Student: The target is the DAGKc domain of the uncharacterized Synechocystis protein sll0036.

Target sequence: GHLIFNPVAGQGNVERELDLIKEHLQSEINLKITFTSAEVNVTDQAKEIVKRIKQANEQSDGEGDSFIIASGGDGTVSGVAAALVNTGIPLGIIPRGTANAFSVALGIPTQIPGACQTINRGITKVVDTALCNDIP

Starting binder: QIESDFDRDYSKNRLRVFVPESFRAPNTTYEDVLRALNIDLSKLKDGESYSFANAKLGFALDFEVKDGKLVNGLLILPNPDRLQ

Computed backbone of the complex, before any changes:
Amino acid sequence: GHLIFNPVAGQGNVERELDLIKEHLQSEINLKITFTSAEVNVTDQAKEIVKRIKQANEQSDGEGDSFIIASGGDGTVSGVAAALVNTGIPLGIIPRGTANAFSVALGIPTQIPGACQTINRGITKVVDTALCNDIP
Amino acid sequence: QIESDFDRDYSKNRLRVFVPESFRAPNTTYEDVLRALNIDLSKLKDGESYSFANAKLGFALDFEVKDGKLVNGLLILPNPDRLQ
């Protein structure tokens, strides 16, 4: 699995939040962590990870069931989600913002342990989306 | 006006998401979402991001305002008619 983590979200103790995520995700999940920043578009970061997952799947020895976790506020979740639309790659959400709109809509717990347990259980659903990348 | 800024054929844009075992998609239409959204466009500030959610209707919307336009917007709307 891949974790896209916004280090400025949450309570500002990045090390403790990452430790809690690693503690509560199943040990079988090997995380590759990418940090967001103000200088890099989060959707572009997610798209690069999608490319790597697709390349690995085409080589037949890759892990064909990789997924991407977005951990941050709604902007981080939205940006990662936009990159995953129509890819079939599951999105995991570990909310760390204030409103956490996407977690509220999907019933995902807003505490790190509960959000991790949602991912551990491995139940996914397909939701309809609408995108706005440019406006007339 | 919000409606015109998003791809209306949302049935073609699909996202797979980890959800709780207890999650049930409400039978919510796009028109239900529009009716529930009460966004005053004149109050949106350039350079700001906005998030809206409705747990009962099961939708979430996030977007940024830049140069007087909505950008980087995403609406999710679970549909109970989707087969997994």
């Amino acid at each position: 699995g891949h974790l896209i983590f916004n280090p400025v979200a949450g309570q500002g103790n990045v090390e403790r939040e990452l430790d809690l995520i690693k503690e509560h995700l199943q040990s079988e999940i090997n995380l590759k962590i990418t940090f967001t920043s103000a200088e890099v578009n989060v959707t572009d970061q997610a798209k690069e990870i999608v490319k790597r997952i697709k390349q690995a799947n085409e080589q037949s020895d890759g892990e064909g069931d990789s997924f991407i976790i977005a951990s941050g506020g709604d902007g981080t979740v939205s940006g990662v989600a936009a990159a995953l639309v129509n890819t079939g790659i599951p999105l995991g959400i570990i909310p760390r913002g204030t409103a956490n709109a996407f977690s509220v809509a999907l019933g995902i717990p807003t505490q790190i342990p509960g959000a991790c347990q949602t991912i551990n259980r491995g139940i996914t659903k397909v939701v309809d989306t609408a995108l706005c990348n440019d406006i007339p | 006006q919000i409606e015109s800024d998003f791809d209306r054929d949302y049935s073609k844009n699909r996202l797979r998401v980890f959800v709780p075992e207890s999650f049930r998609a409400p039978n919510t239409t796009y028109e239900d979402v529009l009716r529930a959204l009460n966004i005053d466009l004149s109050k949106l500030k350039d350079g700001e991001s906005y998030s809206f959610a409705n747990a009962k209707l099961g939708f979430a919307l996030d977007f940024e305002v830049k140069d007087g336009k909505l950008v980087n917007g995403l609406l999710i709307l679970p549909n109970p008619d989707r087969l997994q």

Tutor: All the structures and outcomes we discuss are computed predictions, not measurements.

Student: The first trial changes binder Asp62 to Gln. The aspartate lies against target Asp74, Ser78 and Phe102. What happens?

Tutor: Predicted affinity is about the same, so the starting design remains our baseline. Glutamine keeps those contacts and hydrogen-bonds to target Ser78. Removing a negative charge here apparently achieves little alone.

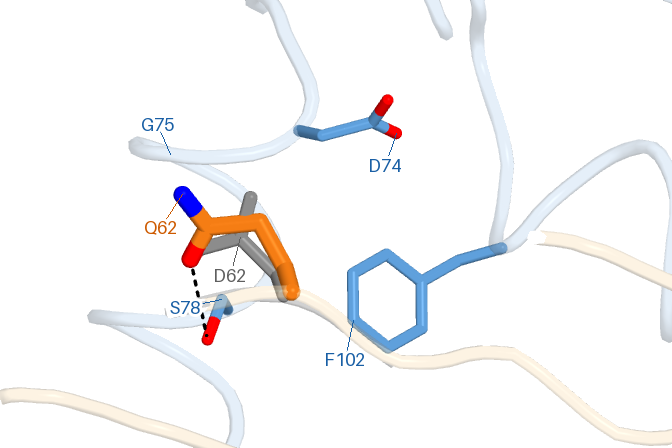
Binder Asp62 to Gln, old side chain gray and new orange, with target Asp74, Ser78 and Phe102 in blue. In every panel, a dashed line is a polar contact in that particular model; the discussion ignores those that don't recur across predictions.

Student: What about Leu15 to Val? This strand leucine touches target Ala81, Leu84, Leu91, Val127 and Thr129.

Tutor: It scores level with the baseline and is not kept. Valine's packing is limited to target Val85 and Thr129, but the backbone hydrogen bond with Val127 survives and may matter more.

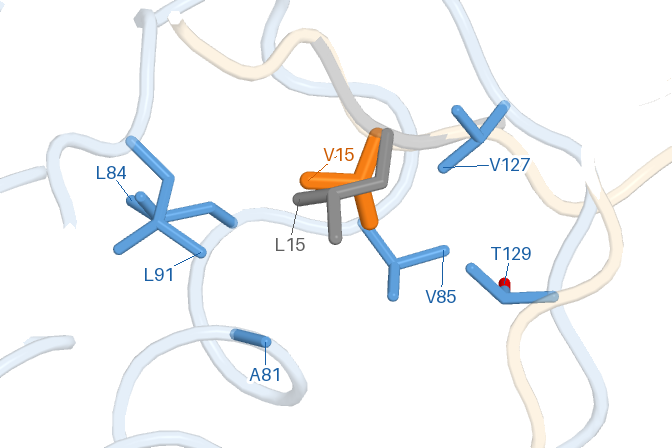
Binder Leu15 to Val, near target Ala81, Val85 and Thr129.

Student: And Asp5 to Phe? This loop aspartate only grazes target Leu131, Cys132 and Asp134.

Tutor: The mutation is predicted to stabilize the complex and joins the baseline. Phenylalanine rests on target Ile135 and Pro136, and its backbone hydrogen-bonds with Asn133. Replacing an acid near target Asp134 with a hydrophobic ring plausibly helps.

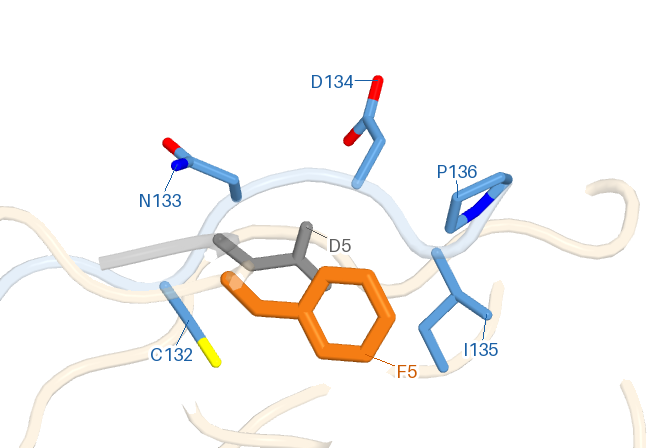
Binder Asp5 to Phe, near target Asn133, Ile135 and Pro136.

Student: Next come Phe5 to Tyr, Asp62 to Phe and Leu77 to Met together. Binder Phe5 has those new contacts, Asp62 hydrogen-bonds to target Ser78 close to the like-charged Asp74, and binder Leu77 pairs with target Asp128's backbone.

Tutor: The modelled interface improves, and all three carry forward. Phenylalanine covers target Asp74, Gly75, Ser78 and Phe102, methionine adds packing against target Asp128, and tyrosine makes little contact. Since glutamine at 62 changed little, the ring's packing may count for more than charge removal, but no mutation here can be credited alone.

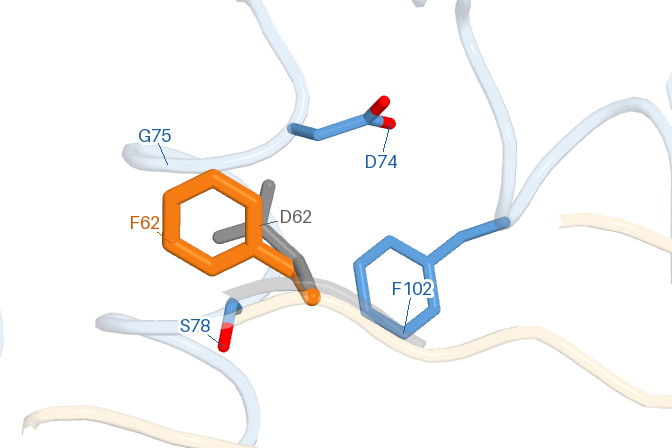
Binder Asp62 to Phe, near target Asp74, Gly75, Ser78 and Phe102.

Student: How does Tyr10 to Leu fare? The tyrosine leans on target Asp128.

Tutor: Predicted affinity hardly moves, so tyrosine stays. Leucine touches target Asp128 and Ala130, suggesting this loop position needs no ring.

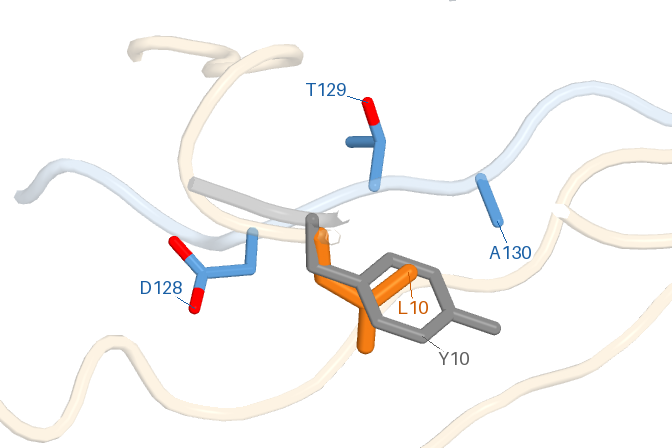
Binder Tyr10 to Leu, near target Asp128 and Ala130.

Student: And Leu15 to Gln, where leucine sits among target Ala81, Leu84, Val127 and Thr129?

Tutor: It scores about even with the baseline, which stands. Glutamine retains the backbone pairing and hydrogen-bonds to the backbones of target Val85 and Ile89, perhaps compensating for lost hydrophobic contact.

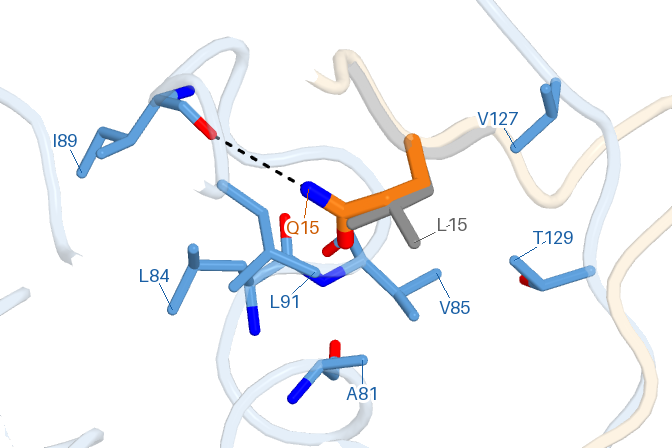
Binder Leu15 to Gln, near target Leu84, Val85 and Ile89.

Student: What of Asn13 to Arg with Phe23 to Tyr? The asparagine touches target Val85 and Thr129 and hydrogen-bonds to Asn86; the phenylalanine meets target Leu106 and Lys125.

Tutor: This design is predicted to bind more tightly and becomes the baseline. Arginine loses the bond to target Asn86 while keeping the other contacts, and tyrosine has the same partners as before. These contacts don't explain the gain or identify its source.

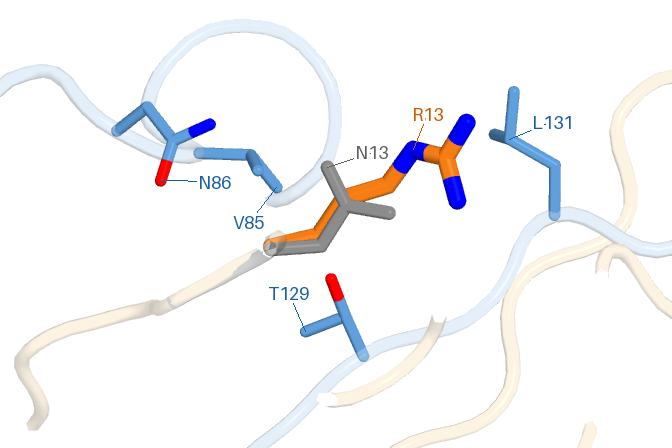
Binder Asn13 to Arg, near target Val85, Asn86 and Thr129.

Student: Another trial combines Leu15 to Val, Ile76 to Leu and Met77 to Phe. The leucine occupies its hydrophobic patch, the isoleucine touches target Phe102, Leu106 and Val127, and the methionine touches target Asp128.

Tutor: Predicted affinity is essentially unchanged, and none is kept. Valine meets target Val85, Leu91 and Thr129, the new leucine inherits isoleucine's partners, and phenylalanine adds target Thr129. These strand positions seem to tolerate hydrophobic swaps.

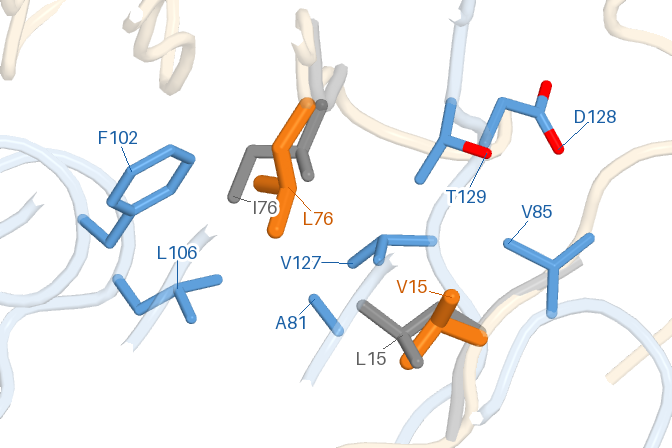
Binder Leu15 to Val and Ile76 to Leu, near target Val85, Phe102 and Val127.

Student: What about Gly58 to Trp? The glycine scarcely reaches target Ala105.

Tutor: The modelled interface holds steady, so glycine remains. Tryptophan reaches target Leu106 while binder Val17 loses it, so one contact may simply replace another.

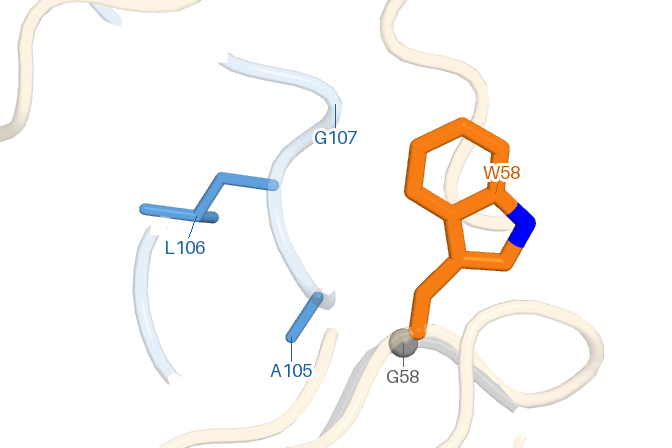
Binder Gly58 to Trp, near target Ala105 and Leu106.

Student: And Val19 to Glu? The valine lies against target Ile123 and Lys125, with a backbone hydrogen bond to the former.

Tutor: Predicted affinity is lower, and valine stays. Glutamate preserves those contacts and even forms a salt bridge with target Arg121, but binder Glu21 loses target Ile123. The bridge may not repay the cost of drawing a charge out of water.

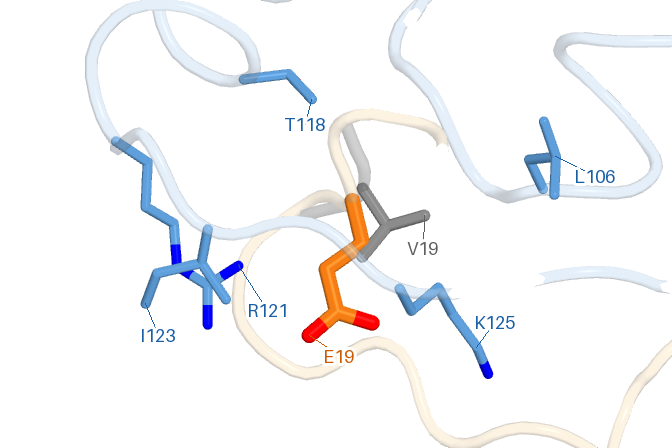
Binder Val19 to Glu, near target Arg121, Ile123 and Lys125.

Student: What happens with Tyr5 to Pro plus Phe18 to Asn? The tyrosine now touches target Cys132 and Ile135 and pairs with Asn133's backbone. The phenylalanine nestles among target Phe67, Pro90, Leu91, Gly92, Ile119, Gly122 and Thr124.

Tutor: The pair is predicted to destabilize the complex and is dropped. Asparagine hydrogen-bonds to the backbones of target Thr118, Ile119 and Ile123 but gives up most of the ring's packing. Proline, which has no backbone NH, loses its pairing and touches target Ala130. Underfilling the hydrophobic pocket is a likely cause, though either mutation could contribute.

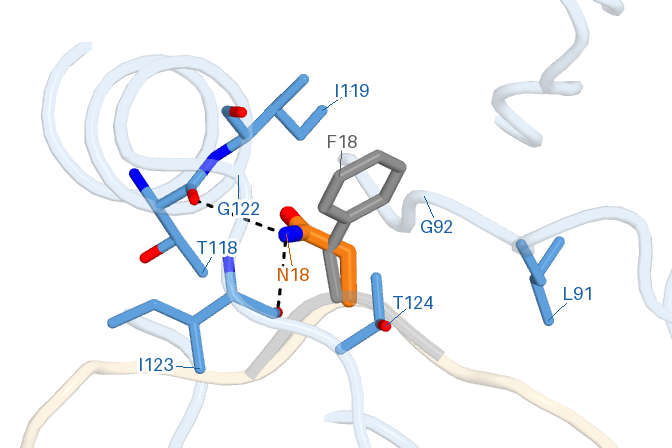
Binder Phe18 to Asn, near target Leu91, Thr118 and Ile119.

Student: And Ser11 to Gly? This loop serine has no consistent contact with the target.

Tutor: It scores above the baseline and is adopted. Glycine has no lasting contact either, though binder Ile2, Arg8 and Leu70 now meet target Cys132, Ala130 and Asn133, respectively, and two other contacts disappear. Its backbone freedom may let the loop settle more comfortably.

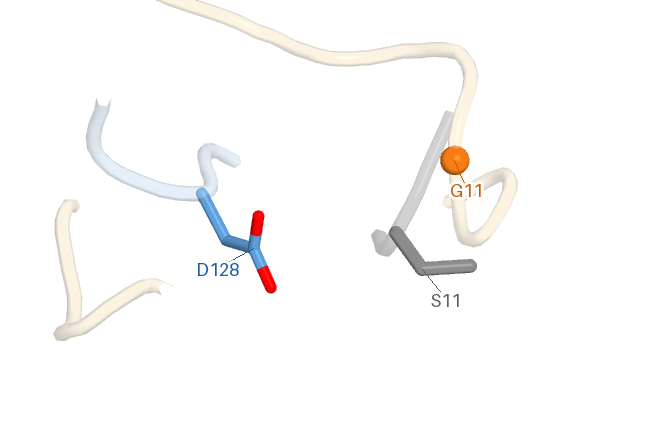
Binder Ser11 to Gly, shown with target Asp128.

Student: How about Ala55 to Met with Leu74 to Met? The alanine just brushes target Val104; the leucine contacts target Ser78, Phe102 and Thr129.

Tutor: The modelled interface deteriorates, so neither carries forward. Binder Met55 rests on target Val104, while binder Met74 trades target Ser78 for Ala81, Ala82 and Leu131. Several contacts near the binder's N-terminus vanish. Ordering two flexible side chains may be costly, but their effects can't be separated.

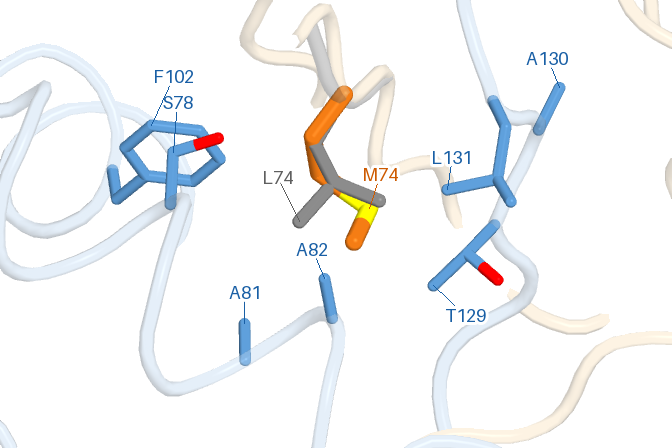
Binder Leu74 to Met, near target Ser78, Ala81 and Phe102.

Student: And Val19 to Met, replacing the valine beside target Ile123 and Lys125?

Tutor: This variant is predicted to bind more weakly and is set aside. Methionine keeps the backbone bond, but its side chain leaves target Ile123 and lies against Leu106, Lys125 and Val127. Glutamate also scored below valine, so a short, branched shape may matter beyond being uncharged.

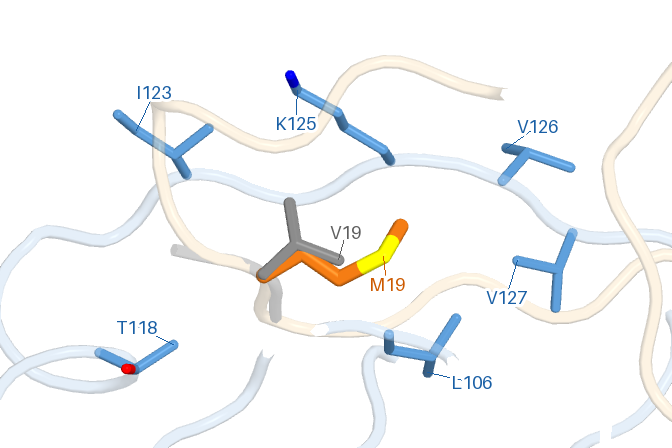
Binder Val19 to Met, near target Leu106, Ile123 and Val127.

Student: Which design comes out best?

Tutor: The one carrying Asp5 to Tyr, Ser11 to Gly, Asn13 to Arg, Phe23 to Tyr, Asp62 to Phe and Leu77 to Met. It scores far above the start, with a confidently predicted interface.

Its sequence: QIESYFDRDYGKRRLRVFVPESYRAPNTTYEDVLRALNIDLSKLKDGESYSFANAKLGFALFFEVKDGKLVNGLLIMPNPDRLQ

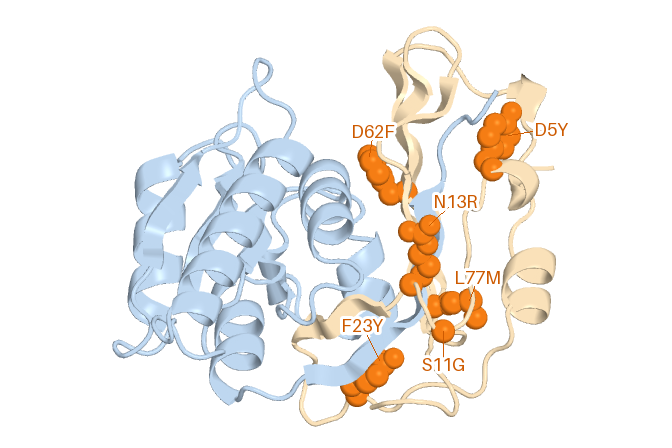
The final complex, target pale blue and binder pale orange, with side chains that differ from the start as orange spheres.

Student: So what does this target want from a binder?

Tutor: The predictions favor backbone pairing: binder residues 13 to 19 bond with the target's 123 to 129 stretch, Asn86 and Leu91, while binder residues 73 to 77 pair with target 128 to 132.

On that framework, they favor compact valine at binder position 19 and glycine at 11. Combined mutations suggest, less firmly, aromatic rings at 18 for the hydrophobic pocket and at 62 beside target Phe102, with leucine at 74. Binder position 5 prefers an aromatic to aspartate, 15 accepts leucine, valine or glutamine, and 76 and 77 appear to tolerate hydrophobic swaps.

The predictions discourage long side chains at 19, proline at 5 with asparagine at 18, and methionines together at 55 and 74. Extra contacts, even a salt bridge, need not raise predicted affinity.